# Mutations in a minibinder directed at dethiobiotin synthetase BioD

Target, the ATP-dependent dethiobiotin synthetase BioD from Geovibrionaceae: MKKIYITGTDTEVGKTYFSGLLCRHLVQSGKKVCYIKPVQTGYPADDDAKTVQEMSGADCRVLYTAEPPVAPYIAFEQFPFEETVETINSVSGYDWLIVEGAGGIMVPLDDDYMNYHLAKECGLSCIVVVPSRLGCVNHALLNKHFLEAEGINFEGFAVNNHYVTTKFDNFNISMLNDLTAHSVRYVFSKDFEYIND

Starting minibinder, 79 residues: SEELDKIKKGIKESFEELRNDKTLTKDQKLEQLVLITNKLAVKVIDWWKEQGSKGAVEVRKVNDEMVEEAQELQEEILK

Computed backbone of the complex, before any changes:
């Protein structure tokens, strides 16, 4: 089973939309796909698992919810980390498991755990969603280096072209590939523009 | 860190030189701004690799500050 953690360089970079596109692509390719959102704040007004299910038809689940539209650390005094890891690690009977984090890889879940601990304890390989705009190469490289320093598998970048402001922002994809030995696996806007899975 | 402060100073000088360069077109300034900002990325990552597991917070703070300054300059050039 391929096990992926979807993270991003920031909170509003298109992680959920990318997750929907990826899950749709995999389902349309005849794969059995499970999607998990470990924690959803702002629920049910925000419901990323529902969005991904509607886009893709994948088997989508949310594990823990909170109504306030705040960071997980604020919503939870003690996040059920061990139970979350057990639930994710118990998933079977799928070709792909897609787990989408709440915010970036270093976002706290509680006083003891961050999102990256979920990726690490569940053995998930990270896709980093990157908005193609000025400064995205900076944030992408920092995220990749952090994952490597923590011993977390890096799967690749998914570049979101929705944020392109100038024609020179398109250099970011080639620059990022040159600096990272061709680590851009996906390029998307409304739909995929490039896939290397 | 003195090395990160040196990196910040060098990049700020590059932004100021770019802002004041009257020989460049708008498009040339926008292209150079992307190149300067990507140079920052390489410099801060090289510094972080030398720090081991410590330095993540400091590097991110410096990087985010300088990227914000770059984005402000981009908006100024686009006006």
């Amino acid at each position: 089973m391929k096990k992926i953690y979807i993270t991003g360089t920031d909170t509003e970079v298109g992680k959920t939309y990318f997750s929907g596109l990826l899950c749709r692509h995999l389902v349309q390719s005849g794969k059995k796909v499970c999607y998990i959102k470990p924690v959803q704040t702002g629920y049910p007004a925000d419901d990323d698992a529902k969005t991904v299910q509607e886009m893709s038809g994948a088997d989508c689940r949310v594990l823990y919810t909170a109504e306030p539209p705040v960071a997980p650390y604020i919503a939870f005094e003690q996040f059920p980390f061990e139970e979350t890891v057990e639930t994710i690690n118990s998933v079977s009977g799928y070709d792909w498991l897609i787990v989408e984090g709440a915010g970036g890889i270093m976002v706290p879940l509680d006083d003891d755990y961050m999102n990256y601990h979920l990726a690490k304890e569940c053995g998930l390989s990270c896709i980093v969603v990157v908005p193609s705009r000025l400064g995205c190469v900076n944030h992408a490289l920092l995220n990749k280096h952090f994952l490597e320093a923590e011993g977390i598998n890096f799967e690749g970048f998914a570049v979101n072209n929705h944020y392109v402001t100038t024609k020179f922002d398109n250099f970011n994809i080639s620059m990022l590939n040159d600096l990272t030995a061709h680590s851009v696996r996906y390029v998307f806007s409304k739909d995929f523009e490039y896939i290397n899975d | 860190s003195e090395e990160l402060d040196k990196i910040k100073k060098g990049i700020k000088e590059s932004f100021e030189e770019l802002r004041n360069d009257k020989t460049l077109t708008k498009d040339q300034k926008l292209e150079q701004l992307v190149l300067i900002t990507n140079k920052l990325a390489v410099k801060v990552i090289d510094w972080w690799k030398e720090q081991g597991s410590k330095g993540a917070v400091e590097v991110r703070k410096v990087n985010d500050e300088m990227v914000e300054e770059a984005q402000e300059l981009q908006e100024e050039i686009l006006k």

The site ran from target Leu134, past the polar Asn138 and His139, to a largely hydrophobic patch of Leu141, Leu142, His145 and Phe146. Target Thr166, Lys167 and Phe168 formed another part of it. The binder met this surface with its second and third helices.

All structures and outcomes here were computed, and none was tested experimentally. Each design was made from, and compared with, the best binder so far, called the working design. Mutated residues belong to the binder and their contact partners to the target.

## Leu30Trp + Leu33Phe + Val34Phe + Ala70Val

In helix 2, Leu30 lay against target Thr166 and Phe168, Leu33 against Leu134, and Val34 against Phe168. Ala70 in helix 3 also met Leu134. Predicted binding with these mutations worsened greatly, and the starting sequence was kept. The variant could not be placed reliably; four larger side chains may have crowded the interface.

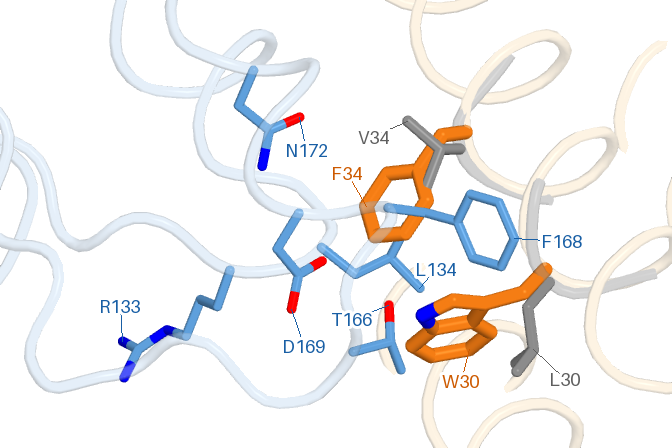
Val34Phe and Leu30Trp laid onto the earlier pose, with old side chains gray, new ones orange, and target residues including Leu134, Thr166 and Phe168 blue. Only one of the repeated predictions is pictured each time, with dashes for its possible hydrogen bonds; some don't hold up in repeat predictions, and the text doesn't count them.

## Leu30Tyr + Val34Lys + Lys49Glu + Val67Ser

Leu30 and Val34 shared target Phe168, Lys49 in helix 2 touched His145, and Val67 in helix 3 covered Gly135 and Asn138. As a result of the mutations, computed affinity decreased sharply, and they were discarded. No dependable binding orientation emerged, perhaps because three nonpolar contacts had become more polar.

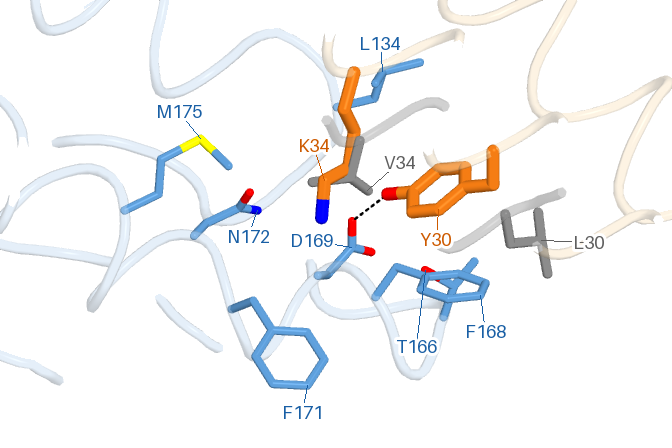
Leu30Tyr and Val34Lys near target Leu134, Thr166, Phe168 and Asn172.

## Glu31Phe + Ile45Leu + Trp48Phe + Arg60Phe

In helix 2, Glu31 contacted target Phe168 and Phe171, Ile45 contacted Leu141 and Leu142, and Trp48 spanned Leu142, His145 and Phe146. Arg60 in helix 3 only grazed Thr9, Met106 and Leu142. The variant was predicted to be a far better binder and became the working design.

Phe60 settled against target Met106, Leu142, Asn143 and Phe146. Phe48 kept the tryptophan's partners, Leu45 met Leu141 and His145, and Phe31 retained Phe168. Elsewhere, binder Ser53 gained a hydrogen bond to Glu150 and Ala56 reached Phe146, while contacts with target Val137 and Leu179 were lost. Replacing a charged arginine with a ring suited to the hydrophobic patch plausibly helped, although the four contributions could not be separated.

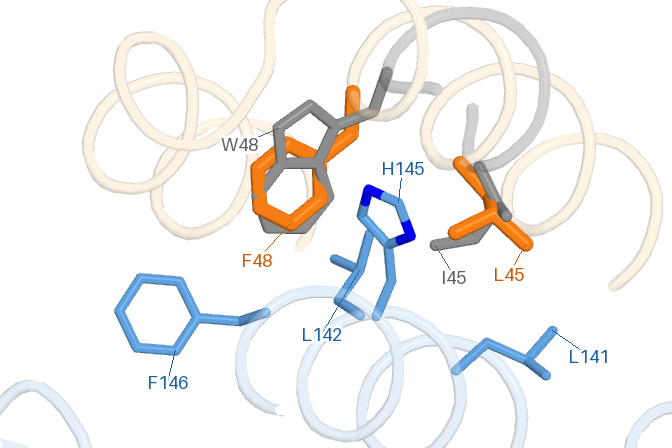
Trp48Phe and Ile45Leu beside target Leu141, Leu142, His145 and Phe146.

## Leu30Thr + Phe60Tyr

Leu30 touched target Thr166 and Phe168, and Phe60 sat among Met106, Leu142, Asn143 and Phe146. For this pair, binding was expected to fall, and neither mutation was kept. Thr30 held both partners, while Tyr60 hydrogen-bonded to the backbone of Leu142 and Asn143 but left Phe146. The new bonds may not have repaid the cost of burying a hydroxyl, and threonine offered less nonpolar surface than leucine.

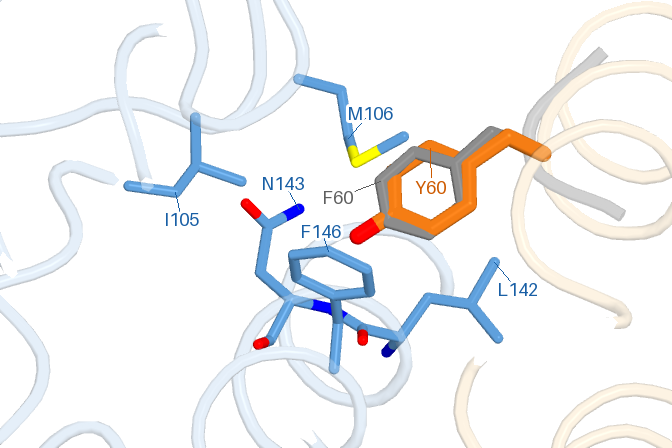
Phe60Tyr among target Met106, Leu142, Asn143 and Phe146.

## Phe60Trp + Asn63Leu

Phe60 occupied the hydrophobic patch, and Asn63, one turn along helix 3, hydrogen-bonded to target Asn138 and touched Leu142. Modelled binding with these mutations worsened, so the working design stood. Trp60 lacked the Phe146 contact, and Leu63 rested on Asn138, His139 and Leu142 without a hydrogen bond. These losses apparently outweighed new contacts from binder Leu40 and Ala41 to Asn138.

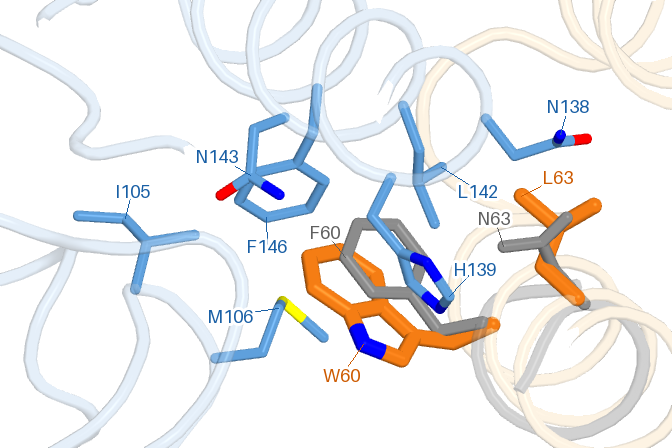
Phe60Trp and Asn63Leu with target Met106, Asn138, His139, Leu142 and Phe146.

## Phe31Asp + Gln71Ala

Phe31 leaned on target Phe168, while Gln71 in helix 3 lay against Leu134 and hydrogen-bonded to its backbone. As a result of the pair, predicted affinity decreased greatly, and it was dropped. Asp31 found no lasting partner and Ala71 scarcely reached Leu134. Binder Val67 also lost His139, and Leu78 lost Thr166. Removing an aromatic contact and a hydrogen bond together probably loosened this end of the interface.

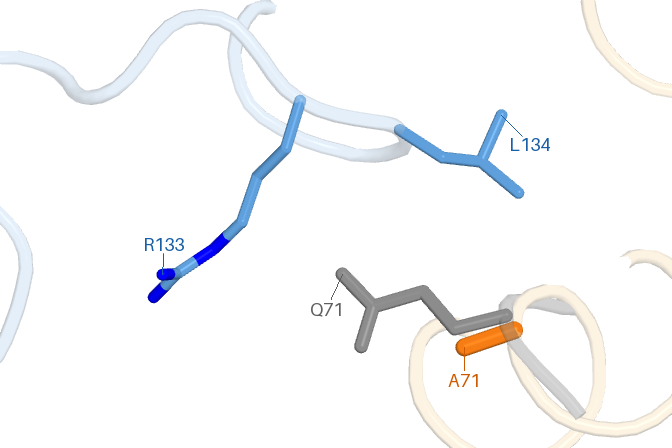
Gln71Ala next to target Arg133 and Leu134.

## Val44Gly + Phe60Leu

Val44 in helix 2 and Phe60 both covered target Leu142, with Phe60 extending to Met106, Asn143 and Phe146. The variant was modelled as a much worse binder than the working design and was set aside. Gly44 hardly met Leu142, and Leu60 kept only Met106 and Leu142. Poorer coverage of the patch was a likely cause, and glycine may also have destabilized the helix.

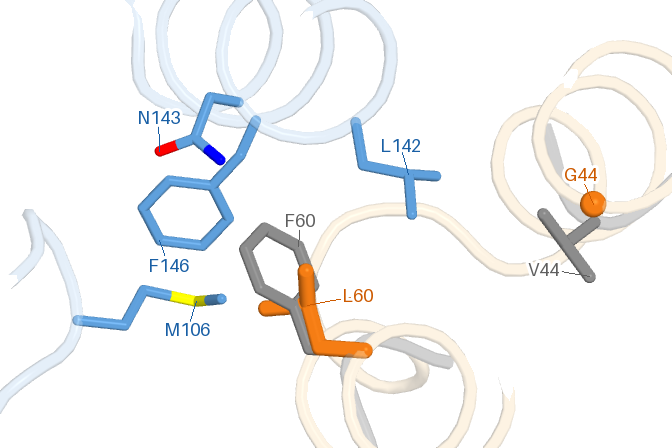
Phe60Leu and Val44Gly facing target Met106, Leu142, Asn143 and Phe146.

## Val44Leu + Asn63His + Ala70Arg + Gln71Asp

Val44 touched target Leu142, Asn63 bonded to Asn138, Ala70 brushed Leu134, and Gln71 bonded to the Leu134 backbone. For this set, binding was expected to fall steeply, and it was not adopted. The complex was too uncertain to assign contacts. Altering both hydrogen-bonding residues while placing charges beside a leucine may have been responsible.

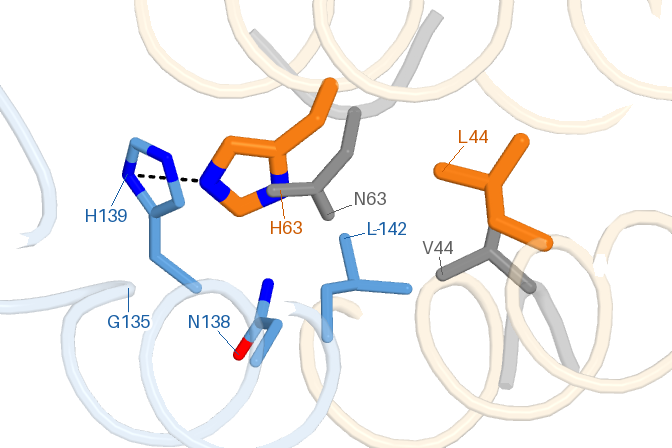
Asn63His and Val44Leu near target Asn138, His139 and Leu142.

## Lys12Leu + Phe31Met + Val57Lys + Gln71His

Lys12 in helix 1 had no regular target partner, Phe31 contacted Phe168, Val57 in helix 3 skimmed Met106, and Gln71 engaged Leu134. Predicted binding with these mutations held about level, leaving the working design unchanged. Met31 still contacted Phe168, and His71 preserved both the packing and the backbone hydrogen bond at Leu134. Leu12 and Lys57 made little or no contact. The substitutions were probably tolerated because the existing interactions survived.

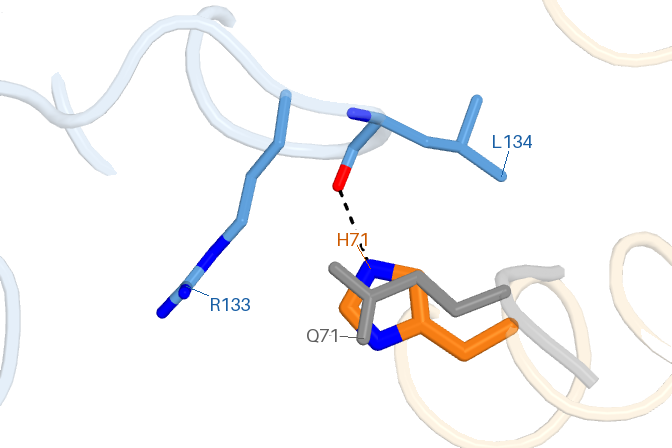
Gln71His beside target Arg133 and Leu134.

## Leu45Tyr + Val59Phe + Asn63Ala + Ala70Met

Leu45 met target Leu141 and His145, Val59 in helix 3 met Leu142, Asn63 bonded to Asn138, and Ala70 lay at the edge of Leu134. As a result of the changes, computed affinity decreased steeply, and none was retained. No trustworthy placement was found. Three bulkier residues may have overfilled the interface, and alanine could not supply the bond to Asn138.

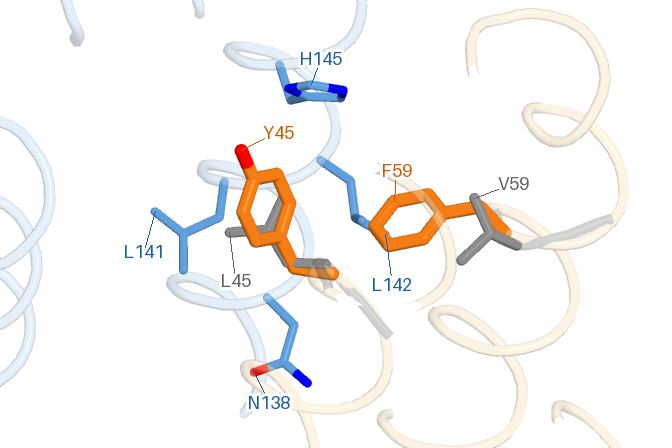
Leu45Tyr and Val59Phe laid onto the earlier pose, with target Asn138, Leu141, Leu142 and His145.

## Lys49Leu + Asp64Asn + Val67Leu + Gln74Glu

Lys49 touched target His145. In helix 3, Asp64 hydrogen-bonded to His139, Val67 covered Gly135, Asn138 and His139, and Gln74 met Leu134. The variant was predicted to be a far worse binder and was discarded. All four replacements kept those partners, but Glu74 came close to the like-charged target Asp169, and binder Gln71 lost its hold on Leu134. Repulsion and the missing hydrogen bond could explain the cost of such mostly conservative changes.

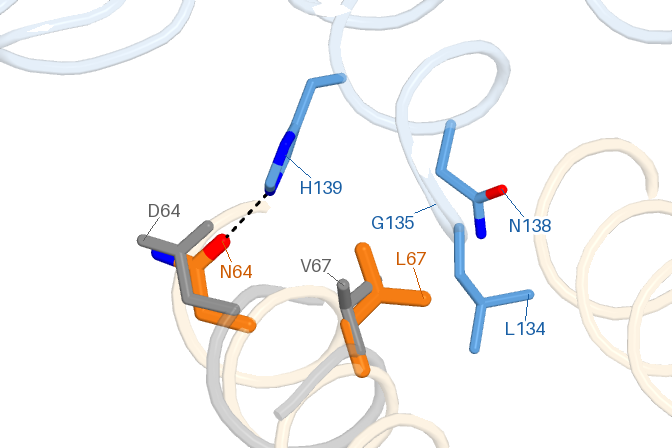
Val67Leu and Asp64Asn with target Leu134, Gly135, Asn138 and His139.

## Asp27Met + Asn63Val

Asp27 in helix 2 formed a salt bridge with target Lys167 and touched Phe168, while Asn63 bonded to Asn138. For this pair, binding was expected to fall sharply, and the working design was retained. Met27 made no persistent contact, Val63 kept only Leu142, and binder Leu78 left Thr166. The likely problem was the loss of two polar interactions with no new packing in return.

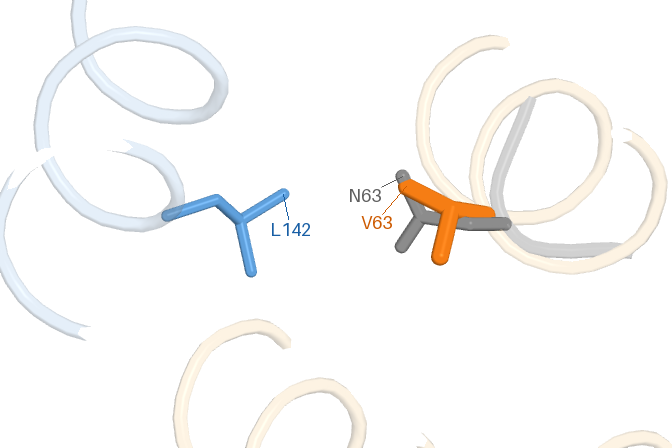
Asn63Val beside target Leu142, with the old binder laid onto the new pose.

## Phe31Trp + Ala56Leu + Asp64Pro + Gln71Met

Phe31 contacted target Phe168, and Ala56 in helix 3 fitted against Met106 and Phe146. Asp64 and Gln71 hydrogen-bonded to His139 and the Leu134 backbone, respectively. Modelled binding with these mutations worsened greatly, and they were dropped. The binder's position was left unresolved. Proline may have distorted helix 3, in addition to the removal of two hydrogen-bonding side chains.

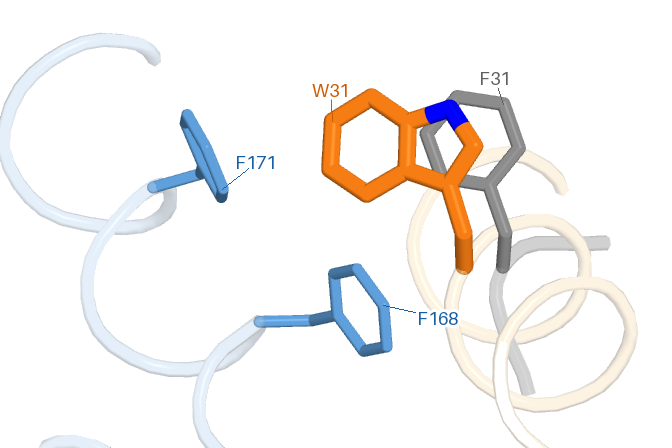
Phe31Trp near target Phe168 and Phe171.

## Lys49His + Asn63Gly

Lys49 rested on target His145, and Asn63 engaged Asn138 and Leu142. As a result of the pair, predicted affinity decreased, and it was not carried forward. His49 kept His145, which gained backbone hydrogen bonds from binder Phe48 and Gly52. Gly63, however, only grazed Asn138 and His139, and binder Thr37 lost its backbone bond to Asn138. The losses around Asn138 seem to have exceeded the gains.

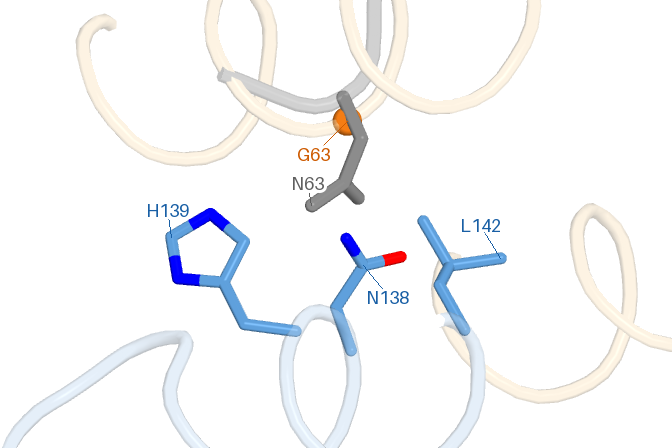
Asn63Gly facing target Asn138, His139 and Leu142.

## Val34Gln + Ser53Leu

In the working design, Val34 made only glancing contact with target Leu134 and Phe168, and Ser53 in helix 3 hydrogen-bonded to Glu150. The variant was predicted to be a better binder and became the new working design. Gln34 formed a hydrogen bond with Asn172, while Leu53 gave up the serine's bond and lay across Phe146, Ala149 and Glu150. Reaching a polar partner, extending the hydrophobic contact, or both could account for the gain.

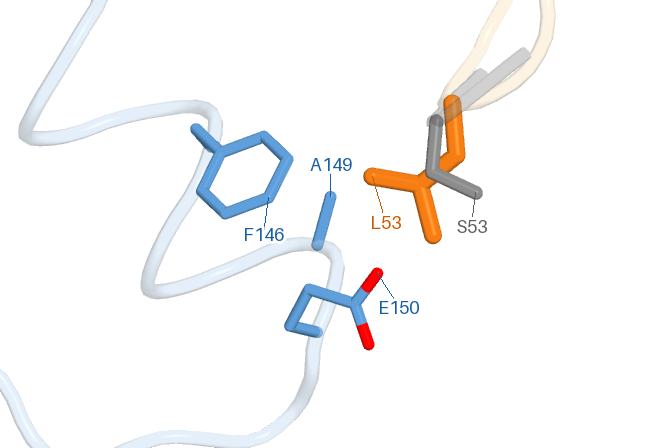
Ser53Leu with target Phe146, Ala149 and Glu150.

## Asp27Tyr + Phe48Asn + Val59Trp + Phe60Tyr

Asp27 paired with target Lys167. Phe48, Val59 and Phe60 surrounded Leu142, and both rings also touched Phe146. For this set, binding was expected to fall greatly, and it was rejected. No credible arrangement of the complex resulted, plausibly because the salt bridge and the hydrophobic cluster were disturbed together.

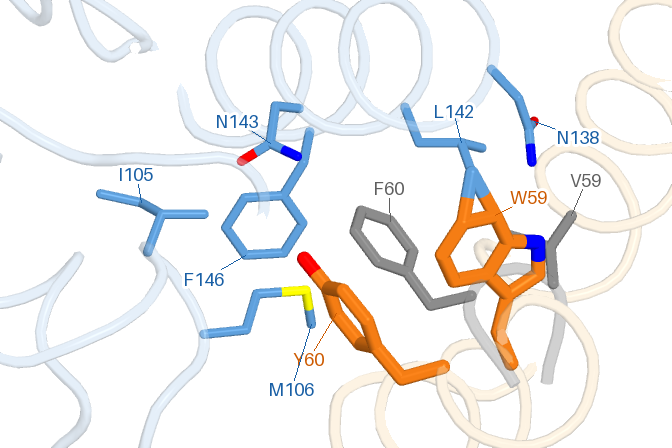
Phe60Tyr and Val59Trp among target Met106, Asn138, Leu142 and Phe146.

## The resulting design and the target's preferences

Best design overall: SEELDKIKKGIKESFEELRNDKTLTKDQKLFQLQLITNKLAVKVLDWFKEQGLKGAVEVFKVNDEMVEEAQELQEEILK

It carried Glu31Phe + Val34Gln + Ile45Leu + Trp48Phe + Ser53Leu + Arg60Phe. Its interface was modelled with confidence, and its predicted binding was far better than that of the start.

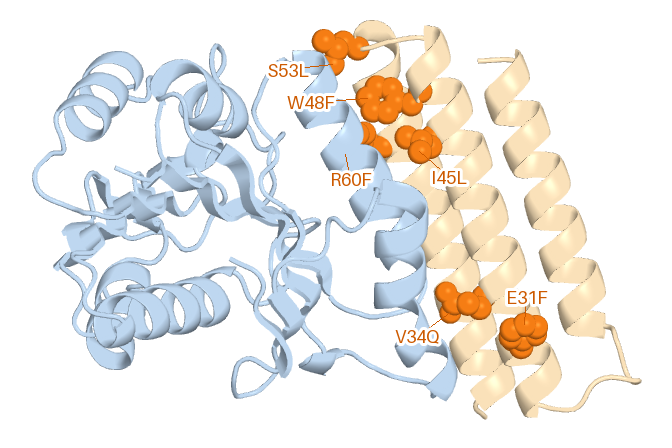
The whole final complex, with the target pale blue, the binder pale orange, and side chains that differ from the start as orange spheres.

No mutation was made alone, so preferences at single positions remain inferences. The predictions favored hydrophobic cover over target Leu141, Leu142 and Phe146, supplied by binder Leu45, Phe48, Leu53 and Phe60, with the smaller Val44, Ala56 and Val59 alongside. At position 60, phenylalanine reached Phe146, whereas tyrosine, tryptophan and leucine did not.

They also favored matched polar partners: binder Asp27 for target Lys167, Gln34 for Asn172, Asn63 for Asn138, and Asp64 for His139. Position 71 appeared to need a hydrogen bond to the Leu134 backbone, from glutamine or histidine, and position 31 accepted phenylalanine or methionine against Phe168.

The predictions disfavored every design that replaced Asn63. They likewise argued against glycine or proline in the contacting helices, several simultaneous enlargements at the interface, and an acidic residue at position 74, near target Asp169.